Mutating a nanobody against 1,4-dihydroxy-6-naphthoate synthase

The target is 1,4-dihydroxy-6-naphthoate synthase from Marininema halotolerans, possibly just one domain of it. Its site spans strands, helices and loops, with hydrophobic side chains lying among acidic residues and lysines.

Target sequence: MIYDELYCKLFVDANIDFDQLVNIITKKTNGKKGFFGSITTNCCDMSLMTNDDYNCIKKHTKGKGSFLYFRYFLEIDPVESCAQATYIDEIGKLLQSLDSSGFRAVAACDFEEELPNQGFFL

Starting binder, a 118-residue nanobody: QVQLVEYGGGSVQAGGYLRLSCVASGSSRKIFYMGWYRQAPGKERELVASIFSNGSTYYADSVKGRFTISRDNAKNTVYLQMNSLKPEDTAVYYCAAYPTGRDSYLYWGQGTQVTVSS

The two are predicted to dock like this:
């Protein structure tokens, strides 16, 4: 499948500090850490952001809408020269790796059907 | 920009039914999440039911078994079938939608009044 938009907003439920999460994601992806939450991998340009809508109560409510209140999200775009399938595969591996470390994560993107659990690791 | 318009509100007797619809327009982006929320006078807005693009649904305990959420992706429309209505269901019902894409946020409709009389 060819997608017109490859931007992915990956919400992460983590109670650790911003810099700690940047370091964890950098190690999990074998990426290169930049400034201000920037992480670059073979196929992904990522920026970790604090979520202005963060709500420590609403992130625990029942329902899959709780992800809107997670503390962080990554903004992810493909590296210029990377094949779409490899880019999507890297995001899928990141989701699985975050899940294995106990971080809930949800990927909001147009290619959710290509991702494990359709991007829902709650 | 996404615009949301709710339809189907009104007044019914307890035990009755209503069907709400919400039409999303103004974006070619996938609508990742759609939900129905309600707010009674003097109360906080609460999630009633939600549905994701993959078909996953959620219902608040107070409406489970009585309300059904569904969506028609071709029409960018979400529906809320409300059966066995109670006076406690009286509220303004709001549609919400979260499209994919950069700078996305939760969009809200203007709301539709539902009134359930004893």
């Amino acid at each position: 499948m060819i997608y017109d938009e490859l931007y992915c907003k990956l919400f992460v439920d983590a109670n650790i500090d911003f810099d700690q999460l940047v370091n964890i994601i950098t190690k999990k992806t074998n990426g290169k850490k930049g400034f201000f939450g920037s992480i670059t991998t073979n196929c992904c340009d990522m920026s970790l952001m604090t979520n202005d809508d963060y709500n420590c109560i609403k992130k625990h409510t029942k329902g899959k809408g709780s992800f809107l209140y997670f503390r962080y999200f990554l903004e992810i775009d493909p590296v210029e020269s990377c094949a779409q399938a490899t880019y999507i595969d890297e995001i899928g591996k990141l989701l699985q790796s975050l899940d294995s470390s106990g971080f809930r994560a949800v990927a909001a993107c147009d290619f959710e059907e290509e991702l494990p659990n359709q991007g829902f690791f709650l | 920009q996404v615009q949301l318009v709710e339809y189907g509100g009104g007044s019914v007797q307890a035990g009755g039914y209503l069907r709400l619809s919400c039409v999303a327009s103004g974006s070619s982006r996938k609508i990742f999440y759609m939900g129905w929320y309600r707010q009674a006078p003097g109360k906080e807005r609460e999630l009633v039911a939600s549905i994701f693009s993959n078909g996953s649904t959620y219902y608040a305990d107070s409406v489970k078994g009585r309300f059904t959420i569904s969506r028609d992706n071709a029409k960018n429309t979400v529906y809320l079938q409300m059966n066995s209505l109670k006076p406690e269901d009286t509220a303004v019902y709001y549609c919400a939608a979260y499209p994919t894409g950069r700078d996305s946020y939760l969009y809200w409709g203007q709301g539709t009044q539902v009134t359930v009389s004893s």

Residues are numbered sequentially along each chain, without an antibody numbering scheme. All structures and outcomes here are computed, and none has been confirmed by experiment. Each mutant is compared with the parent sequence, meaning the best design so far.

In this model, Y58F+G101S appears to leave the binder worse at binding the target. In CDR2, F58 rests against target K62 and G63 as the tyrosine does, while position 101 in CDR3 still only grazes target Y7. Framework D61 loses its salt bridge to target K62, but the local contacts do little to explain the decline.

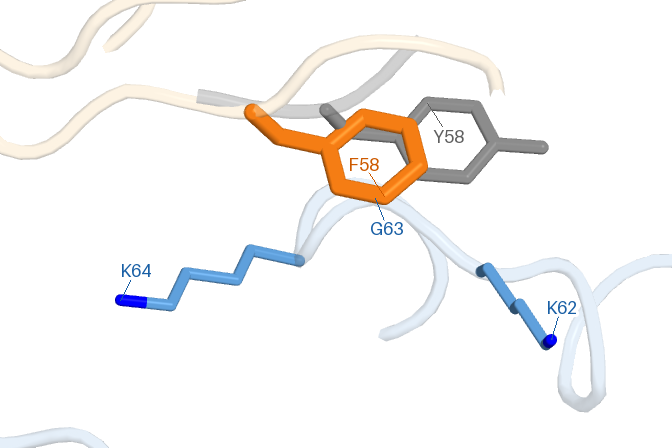
Y58F beside target K62, G63 and K64, with the old side chain gray, the new one orange and target residues blue. Only one of the repeated predictions is pictured each time, with dashes for its possible hydrogen bonds; the text goes by what most predictions agree on, which may be fewer bonds.

Predicted affinity following R29K+Y33I falls sharply. In CDR1, R29 lies against target E5 and forms a salt bridge with target D110, whereas K29 makes no lasting contact despite keeping the charge. I33 trades target G65 for F67. Either the lost salt bridge or the lost ring could be responsible.

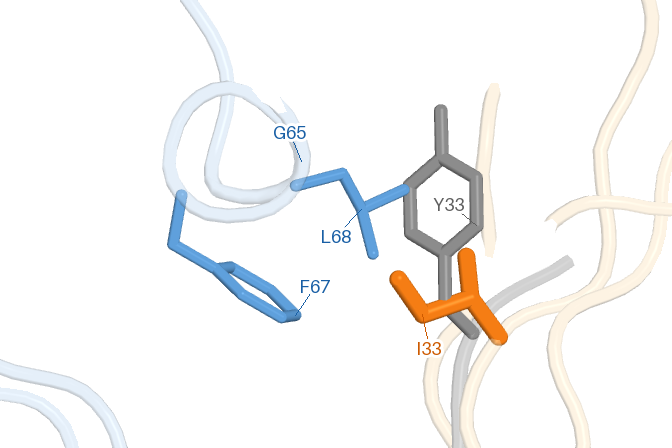
Y33I with target G65, F67 and L68.

In the N54S+Y98V mutant, modelled recognition of the target is poorer. Shortening N54 in CDR2 removes its hydrogen bond to target Q118. In CDR3, Y98 hydrogen-bonds to target K9 and leans on target F11 and L68, but valine reaches only L68. Both substitutes seem too short to do the original job.

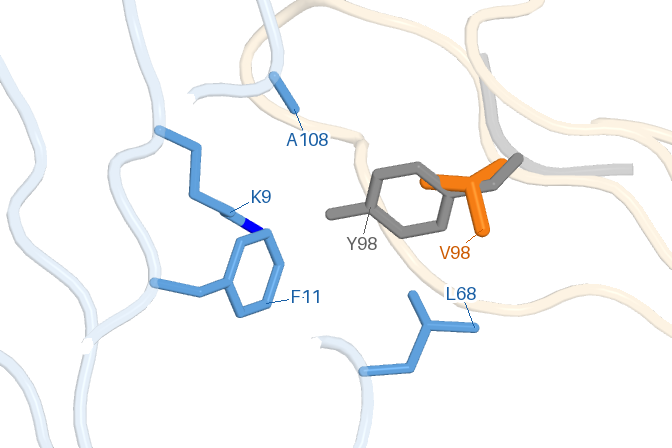
Y98V with target K9, F11, L68 and A108.

F52L+S53R is predicted to make the binder better at binding the target, and this mutant becomes the parent sequence. In CDR2, L52 stays against target K64 and F120 but leaves F67. R53 replaces serine's hydrogen bond to target E112 with salt bridges to E112 and E113, although binder K30 loses its own bridge to E112. A long cation suits this acidic helix, but the leucine may also contribute.

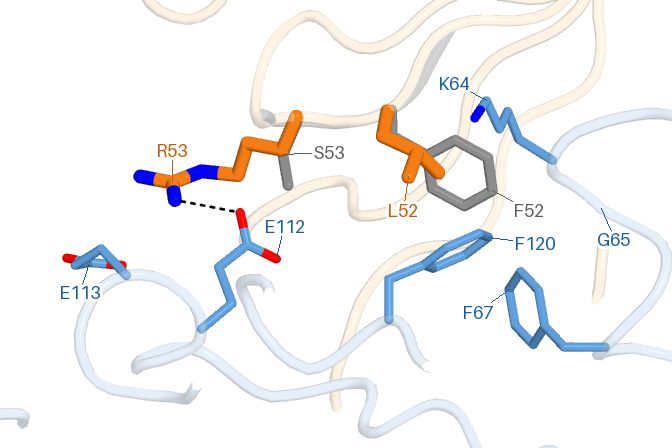
F52L+S53R with target K64, F67, E112, E113 and F120.

Computed affinity following T100W+G101S drops steeply. In CDR3, tryptophan spreads over target Y7, A108, C109 and D110 but lacks threonine's hydrogen bond to D110. S101 gains a backbone hydrogen bond to target K9, while binder R29 lets go of target E5 and D110. The added bulk may disturb the polar contacts around it.

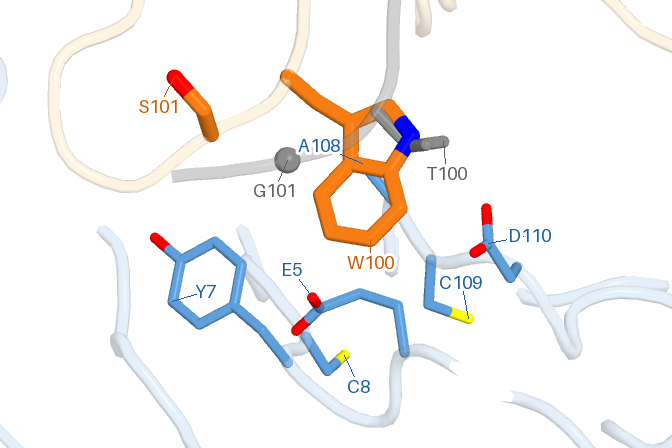
T100W+G101S with target Y7, A108, C109 and D110.

With S50T+Y98G, predicted recognition is much poorer. In the parent, S50 in CDR2 hydrogen-bonds to the backbone of target K64, and Y98 engages target K9, F11, F67 and L68. The mutant cannot be placed reliably on the target, so its contacts are unknown. Removing the whole tyrosine side chain is a plausible cause, though T50 may add to it.

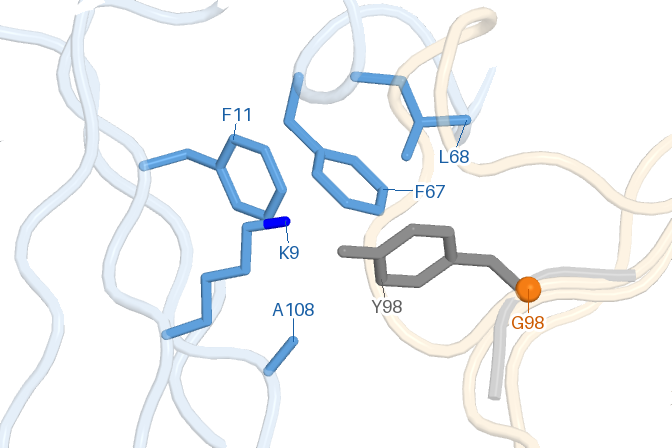
Y98G laid onto the parent's pose, with target K9, F11, F67 and L68.

In this model, K30I+T100W leaves the binder far worse at binding. K30 in CDR1 lies against target D110, whereas isoleucine finds no stable partner. W100 again covers more surface without the hydrogen bond to D110, and binder R53 gains a salt bridge to target D110 while losing E113. Two large declines now involve tryptophan here, suggesting a poor fit.

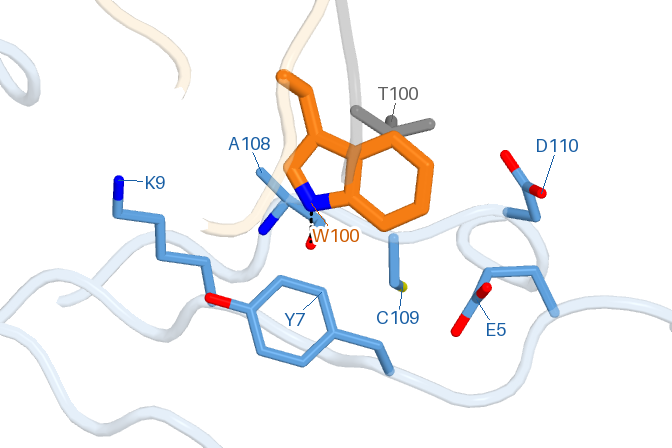
T100W with target Y7, A108, C109 and D110.

Predicted affinity following F32L+Y105R increases, and both mutations enter the parent sequence. In CDR1, F32 sits on target F67, V106 and A108, while L32 sits on A108 and F120. Nearby, binder R29 adds a salt bridge to target D4. Leucine may let the loop settle better. Position 105 in CDR3 has no persistent contact before or after, though its new positive charge could help at a distance on this acidic target.

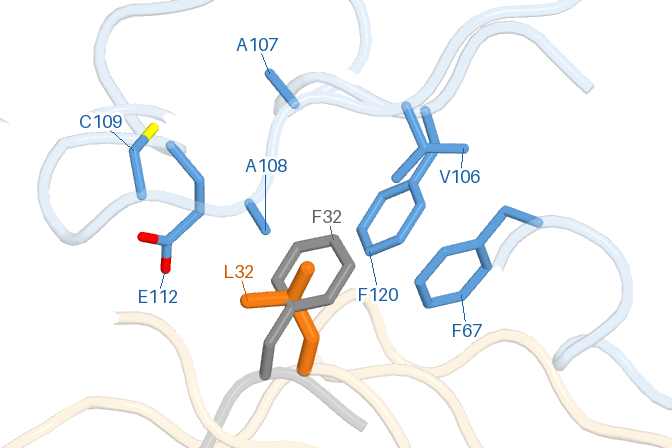
F32L with target F67, V106, A108 and F120.

In the Y33F+S50I mutant, modelled recognition is much weaker. Y33 lies across target K64, G65 and F67, but phenylalanine keeps only F67. I50 cannot make serine's hydrogen bond, here to the backbone of target G63, and only brushes target K64 and G65. Each mutation removes a hydroxyl beside exposed target backbone, which probably prefers polar neighbours.

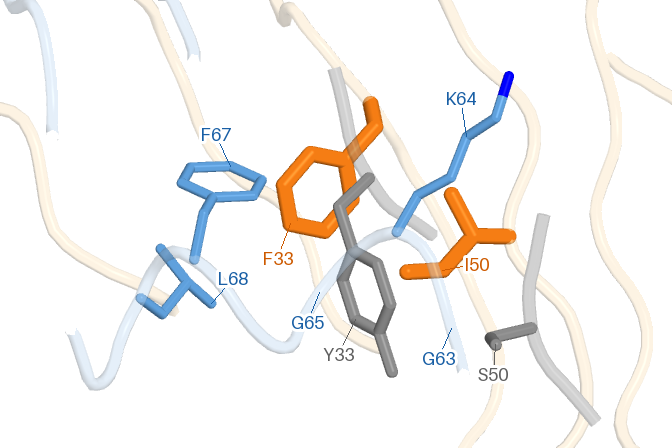
Y33F+S50I with target G63, K64, G65 and F67.

T57D+Y58D appears to improve predicted binding, and the parent sequence takes on both mutations. In CDR2, position 57 hardly meets target K64 with either residue. D58 stays against target G63 and K64 but gives up K62. Elsewhere, binder L32 gains target F67 and binder N54 hydrogen-bonds to target Q118. Negative charge near the target's lysines is a reasonable explanation, although neither aspartate forms a salt bridge.

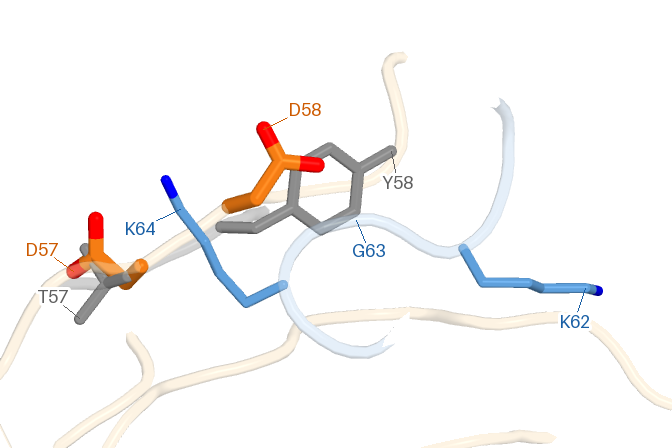
T57D+Y58D with target K62, G63 and K64.

Computed affinity following R29L+Y98S decreases greatly. Leucine loses arginine's salt bridges to target D4 and D110. S98 keeps target L68 but reaches neither K9 nor F11. New backbone hydrogen bonds from CDR3 to target A108 and K9 evidently do not compensate.

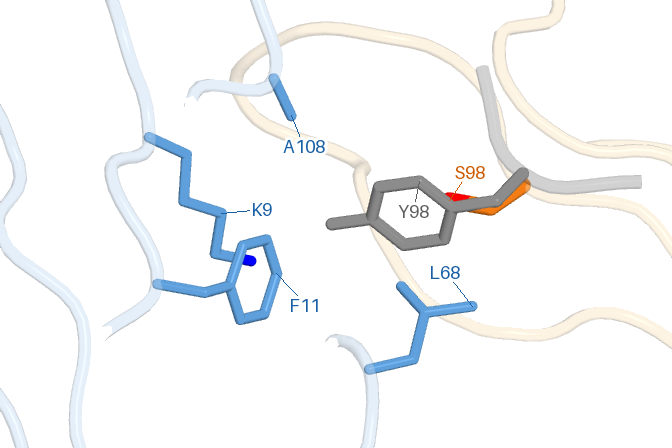
Y98S with target K9, F11, L68 and A108.

For R29K+S50Y, predicted recognition is poorer. This time K29 holds the salt bridge to target D110, but it misses D4 and E5, suggesting that arginine's broad charged head serves this patch better. Y50 meets target S66 in place of the hydrogen bond to the K64 backbone. Binder Y33 and L52 also come off target K64, as though the large ring pushes that segment away.

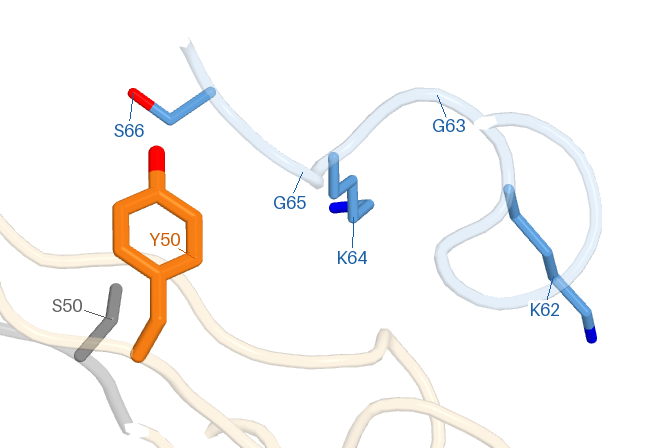
S50Y with target K64, G65 and S66.

In this model, L32F+R53S, which restores two starting residues, leaves the binder worse at binding. F32 picks up target V106 and E112 but loses F120, and S53 has a hydrogen bond to target E112 where arginine has a salt bridge. At least one of L32 and R53 therefore seems to matter, though this mutant cannot say which.

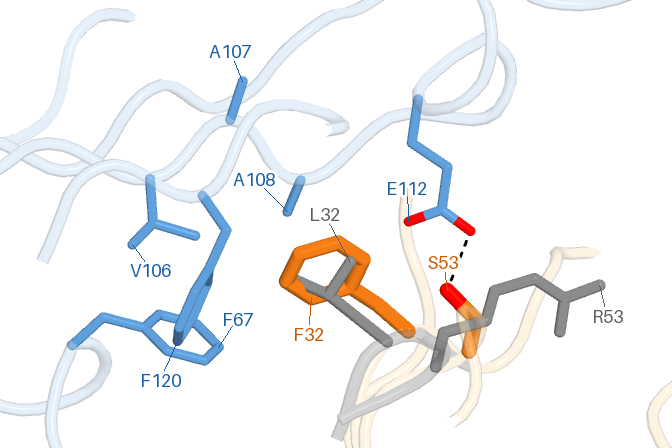
L32F+R53S with target F67, V106, E112 and F120.

Predicted affinity following R102N+S104Q falls a long way. In CDR3, N102 still lies against target Y7 but cannot replace arginine's salt bridge to target D77. Q104 engages target K9 more closely than serine does and hydrogen-bonds to the backbone of target A108. The lost charge pair may outweigh these gains.

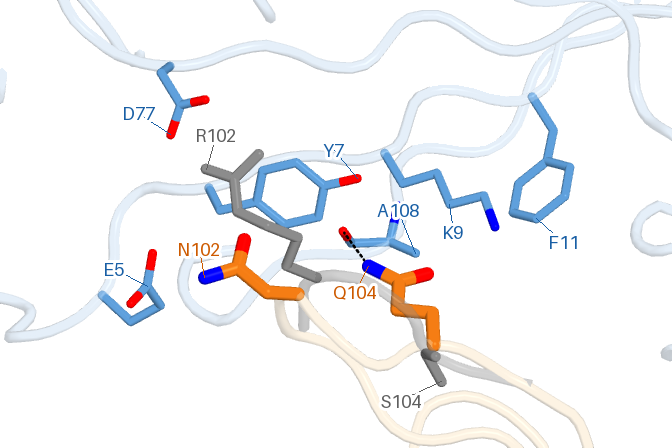
R102N+S104Q with target Y7, K9, D77 and A108.

In the L52R+G101N mutant, computed recognition is far poorer. R52 keeps target K64 and F120 and adds a hydrogen bond to the backbone of target Q118, while N101, like glycine, only skims target Y7. The contacts do not explain the loss. A positive charge beside target K64 may be costly, or CDR3 may need glycine's flexibility.

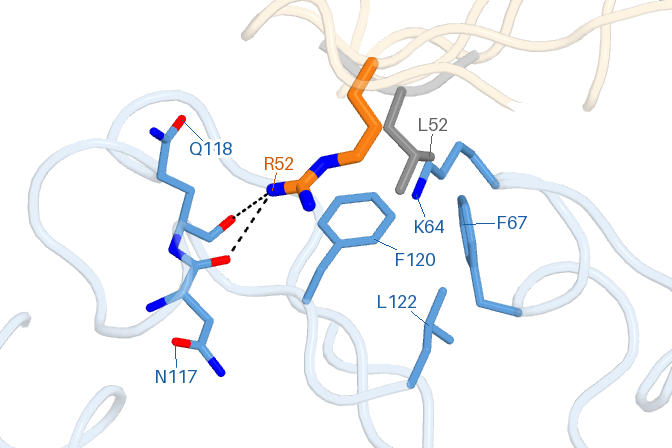
L52R with target K64, Q118 and F120.

N54Y+G101L is predicted to leave the binder much worse at binding. Y54 gives up the hydrogen bond to target Q118 and the contact with target F120, lying instead along target E112, E113 and Q118 and hydrogen-bonding to E113. L101 remains marginal to target Y7. The lost Q118 bond could matter, as could replacing glycine again.

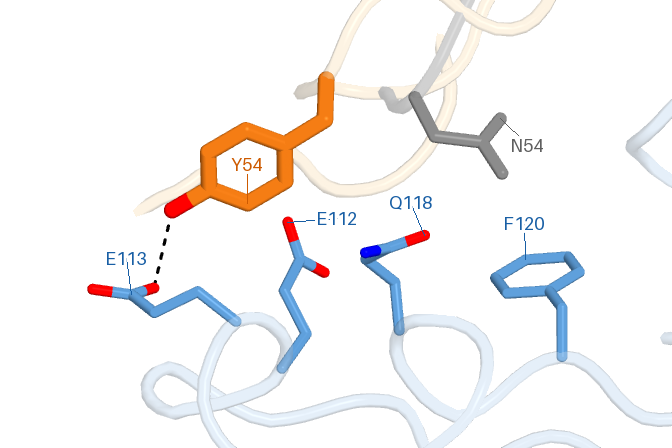
N54Y with target E112, E113, Q118 and F120.

Modelled affinity following Y33H+G101S decreases sharply. H33 keeps target K64 and G65 and hydrogen-bonds to the G65 backbone, but loses target F67. S101 makes no new contact. Of the residues tried at binder position 33, only tyrosine spans K64, G65 and F67 together, which may explain its advantage, though S101 clouds the comparison.

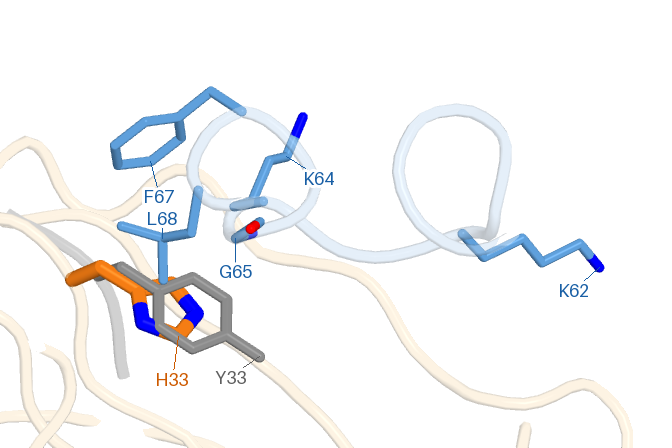
Y33H with target K64, G65 and F67.

With R29E+T100L, predicted recognition is poorer, and the binder shifts on the target. E29 brings negative charge toward target D4, E5 and D110 and keeps none of arginine's contacts. L100 retains target A108 but loses C109 and the hydrogen bond to D110. Weaker anchoring around D110 may be what lets the binder move.

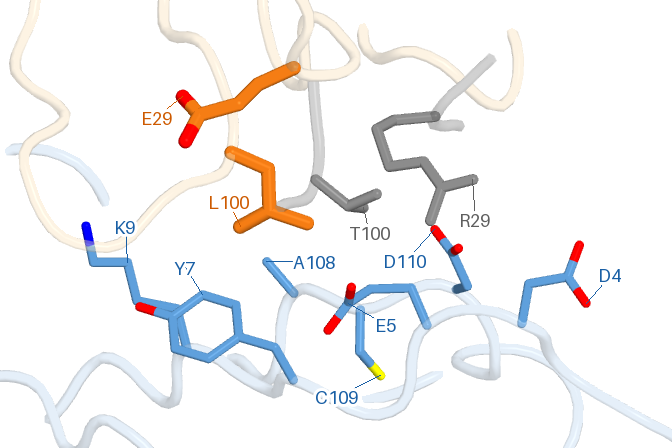
R29E+T100L with target D4, E5, A108, C109 and D110.

The best design overall carries F32L+F52L+S53R+T57D+Y58D+Y105R. It is predicted to bind far better than the starting nanobody, and its interface is modelled with confidence.

Final sequence: QVQLVEYGGGSVQAGGYLRLSCVASGSSRKILYMGWYRQAPGKERELVASILRNGSDDYADSVKGRFTISRDNAKNTVYLQMNSLKPEDTAVYYCAAYPTGRDSRLYWGQGTQVTVSS

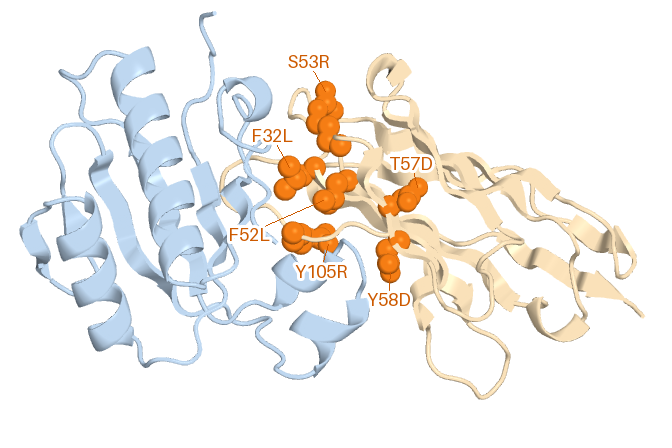
The final complex, with the target pale blue, the binder pale orange and side chains that differ from the start as orange spheres.

The predictions favor a binder that matches this target's charges patch by patch. Binder R29 pairs with target D4 and D110, K30 with target E112 and E113, R53 with target E112, and R102 with target D77. Near target K62 and K64, they favor aspartates at binder positions 57 and 58. Small polar residues supply hydrogen bonds: binder S50 and S56 to target K64, N54 to target Q118, and T100 to target D110.

For the hydrophobic surface, the predictions favor leucines at binder positions 32 and 52, both against target F120. They also favor tyrosine at 33, across target K64, G65 and F67, and at 98, where it combines a hydrogen bond to target K9 with packing on F11 and L68.

They disfavor replacing R29 or either of those tyrosines, removing the positive charge at binder position 30 or 102, and adding bulk at 50 or 100. Every mutant that replaces binder G101 also fares worse in the model, although that residue scarcely meets the target. Because all mutations come in pairs, each single-position preference remains an inference.